Substitutions in a nanobody against an isochorismatase-like protein

The target was an isochorismatase-like domain-containing protein from Methanosarcinales.

Target sequence: MTKINGNSTAFIIVDAQNFVLHENGFGAGWGAWKFAQEKDMVKRTAKAIERFRAAKIPVIFVVMELRPQISQALNNNLPNIDFWKPIKEMDFTQISHEEGEFQGRIIDEFKPHPEDLIVAKHHTMSGFHNTDLDRILMALHCDTLLFGGAVTNLCVEGTVRGAFDRGYNCVVLSDCVASISKEAQNFATDVIFPMLGKVCTSEELEIS

Starting nanobody, numbered sequentially along the chain: EVQLVESGGGLVQAGGSLRLSCVASGIDISKRSIAWYRQPPGNERDWVATIFGRSAIYADSVKGRFTVSRDNAKNTLYLQMNSLEPEDTATYYCWDAARKIWGQGTLVTVSS

Folding the sequences together gives this model.
């Protein structure tokens, strides 16, 4: 059992949006949505969210900003390599407002509440890079962060590394993160995250 | 007011080809992601393919055999199905996730 102090803990859920976790998402071709289904990540994370809300643990959604003009401008900064090619070939100014809203929306299964916090990032890996996240966590008096979301070895890892650099106690919920492959998932959860903090399932937490 | 209407289904022999259509009204398909799903008899709906812009992704079971395309002037999405197998027998639907709208479906039967 991994013990946490509920009075100084927040739950950080990274990029849990339709663009990466829905089959109609812009990033569906990377396969994180399929990997998440195979490991039941969405259901396990939804349960964890309900438990943490009941314990008065703040739930903070870190989201990729996908408004068309901003996305189109920042898309030019993405590297010209095969991984980013499908995204770089898009013209985001030609998507409808309704489609953009769908892509940026947090997945329905997580049922965002008005008291949940939302922090937007702009085509960066870390939820801390040029965002209000650190300021919000200081205002909440948090010293411990729980992590969920996607992609495990990209934006989740970037955010965990950002938290480590800022002195937070990091706990990664291995059942609440999804990558694009088992190899990428296991390297992050078995090798990287244990160097930065603790790794456990959401059910292995004891909240005090 | 948003409608998706599939057509082009029918009976085809294994190894054959068929082209399905999905005509949209009330939305502009050039500005959205639209997906094809199929529901085999007595089973749940399975995702087949999604198209957005010029990019498409496919389920492993149809990759290399099925191609999604669209005609923006006709506001129509197509599914070209080649090398059909009996397990491709299903009712095929197009899906707009932003509005959560299904078409009524078109039946494809692949005989051995």
């Amino acid at each position: 059992m991994t013990k946490i102090n509920g009075n100084s803990t927040a739950f950080i859920i990274v990029d849990a949006q339709n663009f990466v976790l829905h089959e109609n998402g812009f990033g569906a071709g990377w396969g994180a949505w399929k990997f998440a289904q195979e490991k039941d990540m969405v259901k396990r994370t939804a349960k964890a969210i309900e438990r943490f809300r009941a314990a008065k643990i703040p739930v903070i959604f870190v989201v990729m900003e996908l408004r068309p003009q901003i996305s189109q401008a920042l898309n030019n900064n993405l590297p010209n390599i095969d991984f980013w090619k499908p995204i770089k070939e898009m013209d985001f100014t030609q998507i409808s407002h309704e489609e953009g809203e769908f892509q940026g929306r947090i997945i329905d299964e997580f049922k965002p509440h008005p008291e949940d916090l939302i922090v937007a990032k702009h085509h960066t890996m870390s939820g801390f890079h040029n965002t209000d996240l650190d300021r919000i966590l200081m205002a909440l008096h948090c010293d411990t962060l729980l992590f969920g979301g996607a992609v495990t070895n990209l934006c989740v890892e970037g955010t965990v590394r950002g938290a480590f650099d800022r002195g937070y106690n990091c706990v990664v919920l291995s059942d609440c993160v999804a990558s694009i492959s088992k190899e990428a998932q296991n390297f992050a959860t078995d090798v990287i995250f244990p160097m930065l903090g603790k790794v456990c399932t959401s059910e292995e937490l004891e909240i005090s | 007011e948003v409608q998706l209407v599939e057509s082009g289904g029918g009976l085809v022999q294994a190894g054959g080809s068929l082209r399905l259509s999905c005509v949209a009204s009330g939305i502009d398909i050039s500005k959205r992601s639209i997906a094809w799903y199929r529901q085999p008899p007595g089973n749940e709906r399975d995702w087949v393919a999604t198209i957005f812009g010029r990019s498409a992704i496919y389920a492993d079971s149809v990759k290399g055999r099925f191609t999604v395309s669209r005609d923006n002037a006709k506001n129509t999405l197509y599914l070209q199905m080649n090398s059909l197998e009996p397990e491709d027998t299903a009712t095929y639907y197009c899906w707009d996730a932003a509005r959560k709208i299904w078409g009524q479906g078109t039946l494809v039967t692949v005989s051995s």

The structures and effects described here are unverified computational predictions, not measurements.

Trial 1 made R32Y/S55I in the binder. R32, in CDR1, had formed a salt bridge with target E98, while S55, in CDR2, had only grazed target P86. The change seemed to hurt predicted binding. The variant had no reliable pose, so there were no new contacts to interpret, and neither substitution could be blamed individually. The starting design remained the running best.

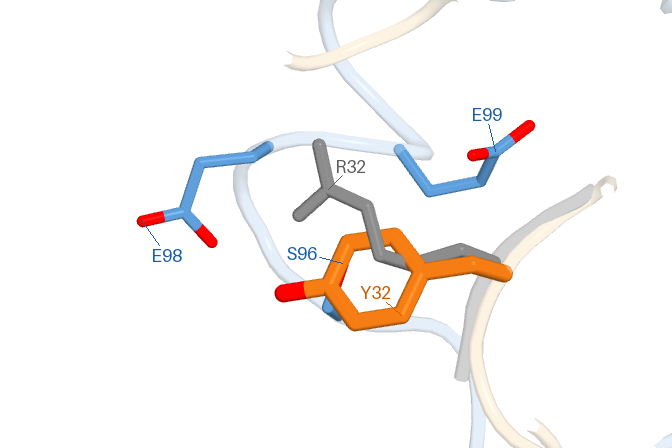
R32Y beside target S96, E98 and E99, with the old side chain gray, the new one orange and the target's residues blue. Only one of the repeated predictions is pictured each time, with dashes for its possible hydrogen bonds; some don't hold up in repeat predictions, and the text doesn't count them.

Trial 2 made A98I in CDR3, where the alanine had rested against target E98. Against this target, the substitution was predicted to be unfavorable. The isoleucine reached target E98, E99 and F102, and binder R54 gained a hydrogen bond to the backbone of target E89. However, binder K31 lost its packing on target I95, and binder D60 lost its salt bridge with target K34. The branched side chain may have shifted the binder at the expense of distant contacts. A98 was kept.

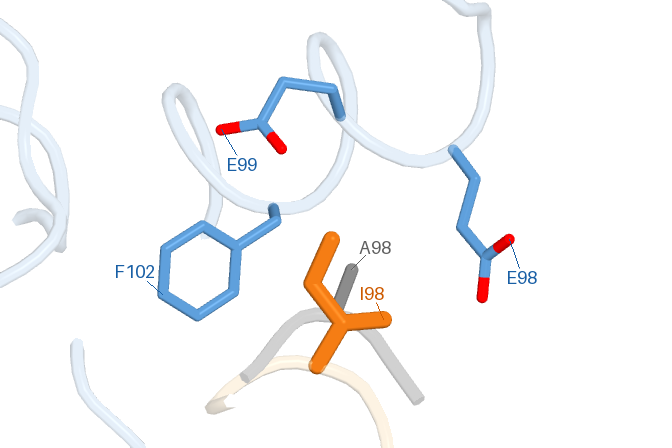
A98I with target E98, E99 and F102.

Trial 3 made S30G in CDR1, where the serine had just brushed target Q94. The comment on S30G was that it seemed not to matter for predicted binding. Glycine made no consistent contact, and binder R32 picked up a salt bridge with target E99. The serine had probably contributed little from the rim of the interface. The running best was unchanged.

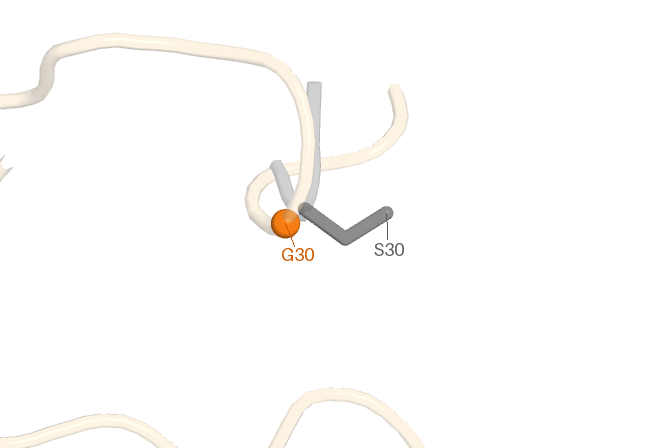
S30G, with no target residue near enough to be drawn.

Trial 4 made F52L in CDR2. The phenylalanine had packed against target F26 and M90, both hydrophobic loop residues. The change seemed to do nothing to predicted binding. Leucine kept those contacts and also touched target E99, suggesting that a sizeable nonpolar side chain could cover this patch without an aromatic ring. With no clear gain, F52 stayed.

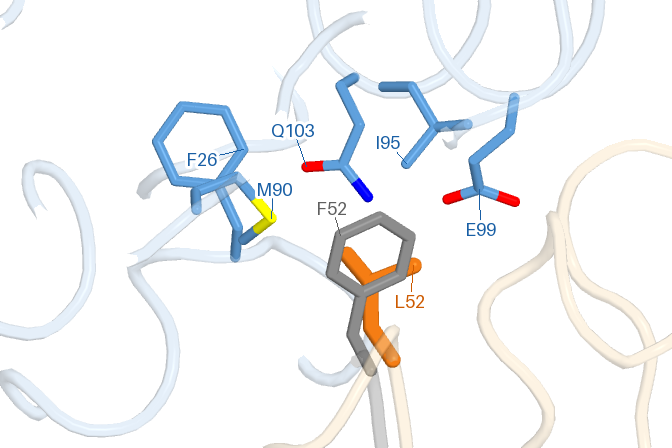
F52L among target F26, M90, I95, E99 and Q103.

Trial 5 made I57N in CDR2, where the isoleucine had lain against A28 and G29 in a target helix. The prediction for this substitution was favorable. Asparagine touched those residues only lightly. Elsewhere, binder R32 gained packing on target E99, and binder A97 lost its packing on target N24. These contacts did not explain the gain, though a neutral polar group may have suited a partly exposed position. The I57N variant became the running best.

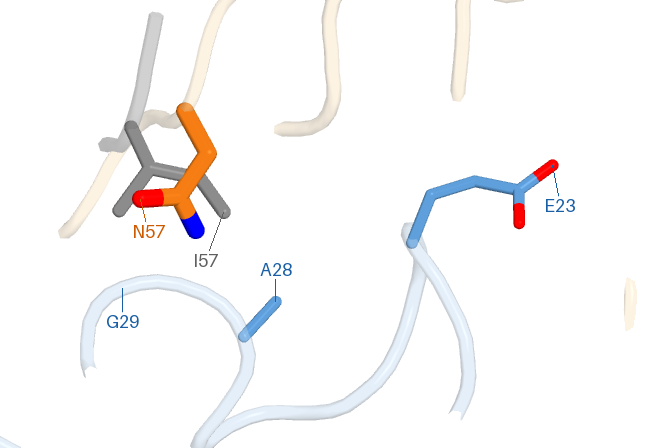
I57N near target E23, A28 and G29.

Trial 6 made K31Q in CDR1. The lysine had packed along target Q94, I95 and S96, with a backbone-to-backbone hydrogen bond to S96. K31Q seemed not to matter for predicted binding. Glutamine reproduced all of these contacts, so the position apparently relied on its backbone and a long side chain more than on a positive charge. K31 was retained.

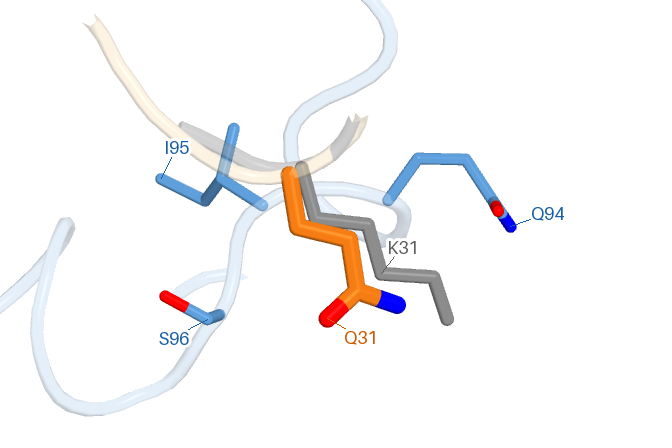
K31Q alongside target Q94, I95 and S96.

Trial 7 made A97V in CDR3, where the alanine's methyl group had sat against target F102. The change seemed to hurt predicted binding severely. The model could not place the variant with confidence. Valine branches right next to the backbone, and the likeliest reading was that the space by target F102 and N24 had no room for it. A97 stayed.

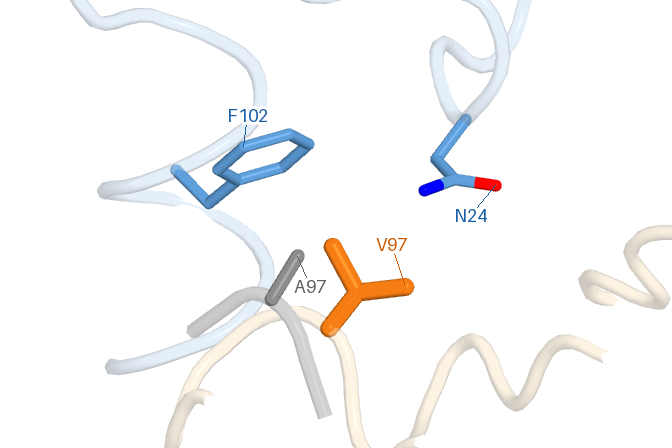
A97V next to target N24 and F102.

Trial 8 made T50R in CDR2. The threonine had both packed against and hydrogen-bonded to target N24. For this target, the substitution was predicted to be unfavorable. Arginine still packed on N24, but its hydrogen bond went to the backbone of target G25. Binder S33 also traded its side-chain hydrogen bond with target E99 for one to the N24 backbone. A long side chain probably could not reproduce the short-range bonding that threonine supported, and T50 was kept.

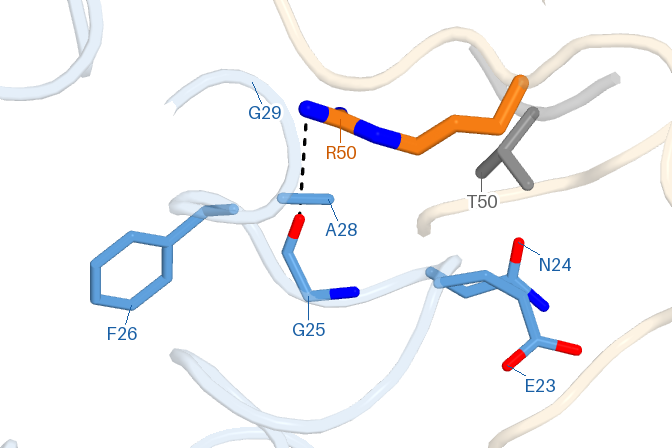
T50R by target E23, N24, G25, F26, A28 and G29.

Trial 9 made R99K in CDR3, where the arginine had packed on target E98 and formed a salt bridge with it. This one seemed to make no difference to predicted binding. Lysine kept both interactions, suggesting that either long, positive side chain could serve the glutamate. The substitution was not adopted in this trial.

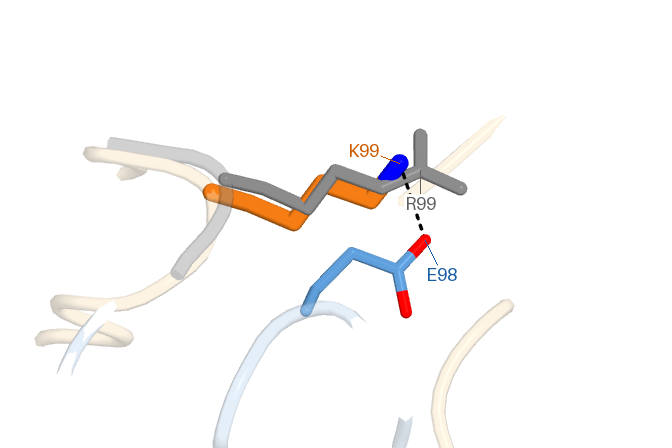
R99K with target E98.

Trial 10 made F52L/N57E in CDR2. In the running best, F52 had covered target F26, M90, I95 and E99, and N57 had skimmed target A28 and G29. The change seemed to do great harm to predicted binding. No dependable pose emerged. Because F52L alone had been neutral in the starting design, suspicion fell on N57E, which added negative charge near an already acidic surface. N57E was not tested alone, however. Neither substitution was kept.

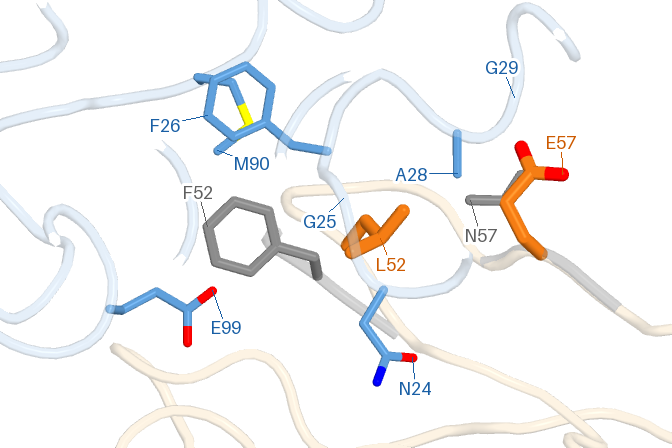
F52L/N57E laid onto the earlier design's pose, with target residues including F26, A28, G29, M90 and E99.

Trial 11 made W95L/R99K in CDR3. W95 had made only glancing contact with target N24, and R99 had lain against target E98 in a salt bridge. The prediction for the pair was favorable. L95 likewise just grazed N24, and K99 packed on E98 without the salt bridge. Binder A97 regained its packing on N24, while binder R32 lost a hydrogen bond to target S96 and its packing on target E99. Since R99K alone had been neutral, W95L was the likelier contributor, perhaps because removing the bulky ring let CDR3 settle, but it was not isolated. Both substitutions entered the running best.

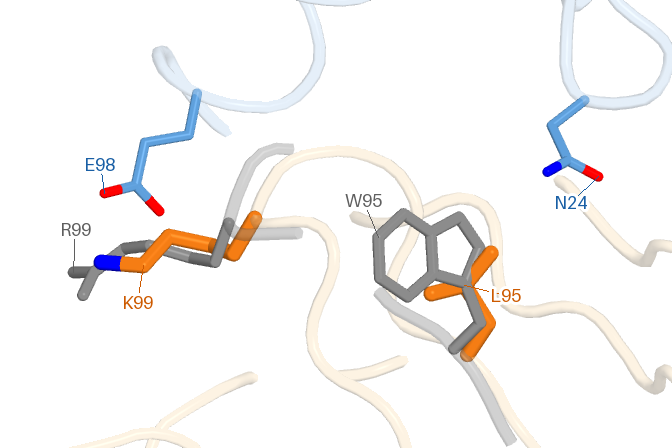
W95L/R99K with target N24 and E98.

Trial 12 made K31V/R32N in CDR1. K31 had packed on target Q94 and I95 and bonded backbone to backbone with target S96, and R32 had held its salt bridge with target E98. The comment on this pair was that it seemed to hurt predicted binding. V31 packed only on Q94 and lost the backbone bond, while N32 hydrogen-bonded to S96 and no longer engaged E98. Binder A98 gained packing on target E99 and F102, and binder K100 lost a salt bridge with target D108. The shorter side chains may have loosened CDR1's hold, though their effects could not be separated. Both were dropped.

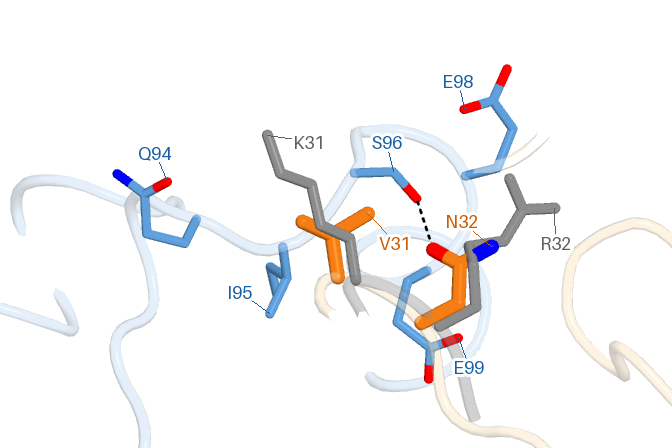
K31V/R32N along target Q94, I95, S96, E98 and E99.

Trial 13 made S55T in CDR2, where the serine had scarcely reached target P86. The change seemed to leave predicted binding as it was. Threonine touched P86 just as lightly, and binder R32 regained its hydrogen bond to target S96. An extra methyl group at the periphery probably had little to engage. S55 remained.

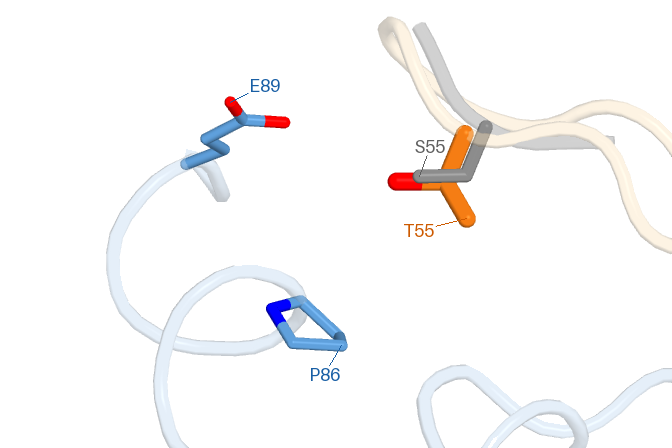
S55T near target P86 and E89.

Trial 14 made T50A, at the CDR2 threonine that had packed on and hydrogen-bonded to target N24. The prediction here was unfavorable. Alanine made only faint contact with target E23 and N24, although binder W47 gained a hydrogen bond to N24. As with T50R, binder S33 gave up its side-chain bond to target E99 for one to the N24 backbone. That a larger and a smaller residue caused the same shift suggested that threonine's size and hydroxyl helped organize this polar cluster. T50 stayed.

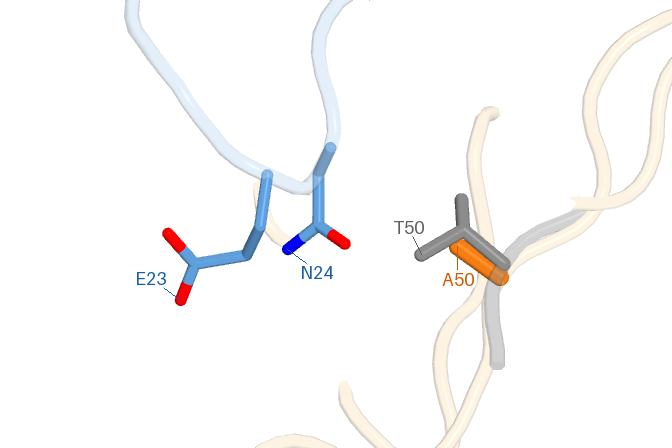
T50A beside target E23 and N24.

Trial 15 made R32K/F52P. R32 had been salt-bridged to target E98, and F52 had packed on target F26, M90, I95 and E99. The pair seemed to hurt predicted binding badly. K32 only brushed target S96, E98 and E99, P52 kept only F26, and binder S33 again lost its side-chain bond to E99. Proline probably left much of the hydrophobic patch uncovered and may have distorted CDR2, but the lysine could have shared the blame. The running best stood.

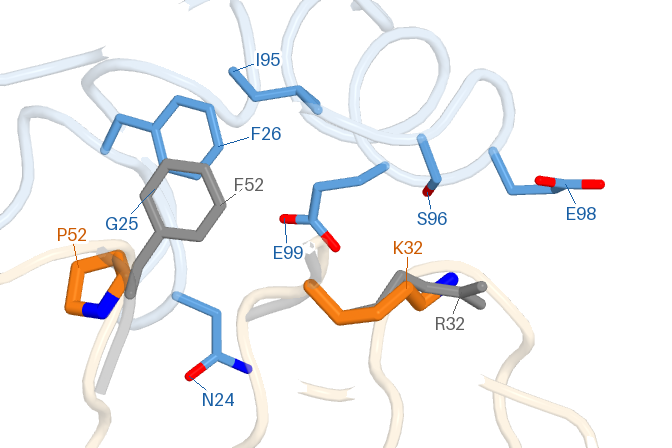
R32K/F52P with target residues including F26, I95, S96, E98 and E99.

Trial 16 made F52M, replacing the CDR2 ring that had covered target F26, M90, I95 and E99. The change seemed to have no real effect on predicted binding. Methionine reached the same residues, again suggesting that nonpolar bulk was what counted. Binder R32 lost its salt bridge with target E98 at no evident cost. F52 was retained.

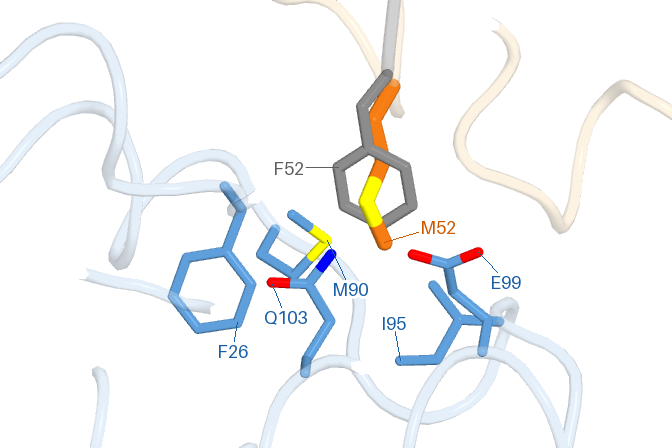
F52M among target F26, M90, I95, E99 and Q103.

Trial 17 made F52D, at the same position facing target F26, M90, I95 and E99. The prediction was strongly unfavorable. The variant could not be positioned reliably on the target. Aspartate would have put a short, charged group against hydrophobic residues and close to the like charge of E99, which probably explained the loss. F52 stayed.

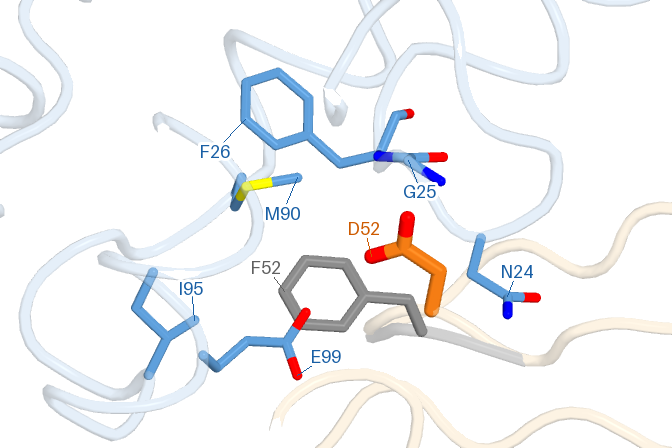
F52D laid onto the earlier design's pose, with target N24, G25, F26, M90, I95 and E99.

Trial 18 made R32Y alone in CDR1, where the arginine had formed a salt bridge with target E98. The comment on R32Y was that it seemed to help predicted binding. Tyrosine packed on target S96 and hydrogen-bonded to E98. Binder A98 gained packing on target E99 and F102, while binder K31 lost its packing on target Q94 and binder K100 its salt bridge with target D108. A ring that supplied packing while its hydroxyl still engaged the glutamate apparently outweighed the lost charge. This pointed to S55I, or the different background, as the trouble in trial 1. The variant became the running best.

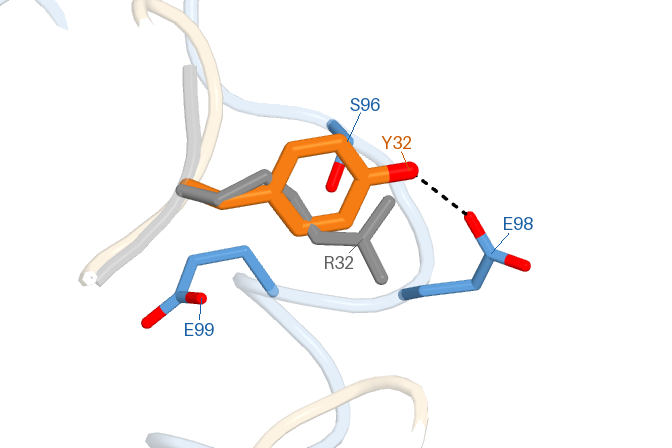
R32Y beside target S96, E98 and E99.

The best design overall carried R32Y/I57N/W95L/R99K. It was predicted to be far better than the start and had a confidently modelled interface, in which binder K99 did form a salt bridge with target E98.

Final sequence: EVQLVESGGGLVQAGGSLRLSCVASGIDISKYSIAWYRQPPGNERDWVATIFGRSANYADSVKGRFTVSRDNAKNTLYLQMNSLEPEDTATYYCLDAAKKIWGQGTLVTVSS

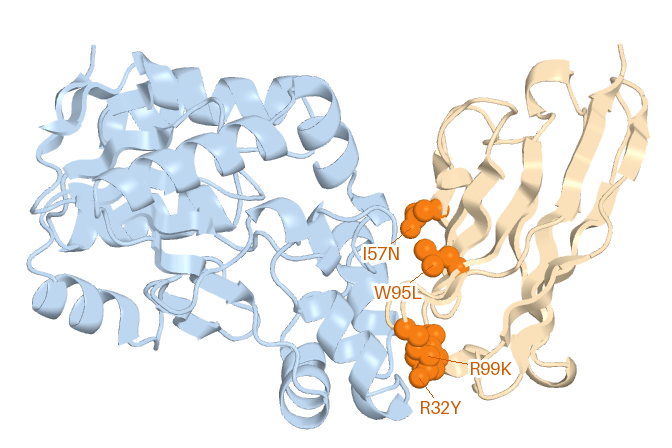
The final complex, with the target pale blue, the binder pale orange and the side chains that differ from the start as orange spheres.

For this target, the predictions favored a large nonpolar residue at binder position 52, over target F26, M90, I95 and E99, with phenylalanine, leucine and methionine about equal. They favored threonine at binder 50 against target N24, with binder S33 bonding to target E99. Along target I95 to E98, they favored a long side chain at binder 31 with its backbone bond to S96, tyrosine at 32, and lysine or arginine at 99. Alanine was preferred at binder 97 and 98, near target F102. Neutral, polar asparagine was favored at binder 57, and leucine at 95 came with a gain when paired with K99. In the final model the framework also contributed through untested positions: binder Y37 bonded to target E23 and N24, W47 packed on target E23 and W33, and D60 paired with target K34.

The predictions disfavored branched bulk at binder 97 or 98, arginine or alanine at 50, and aspartate at 52. On the weaker evidence of paired substitutions, they also argued against proline at 52, glutamate at 57, isoleucine at 55, and shortening 31 and 32 together.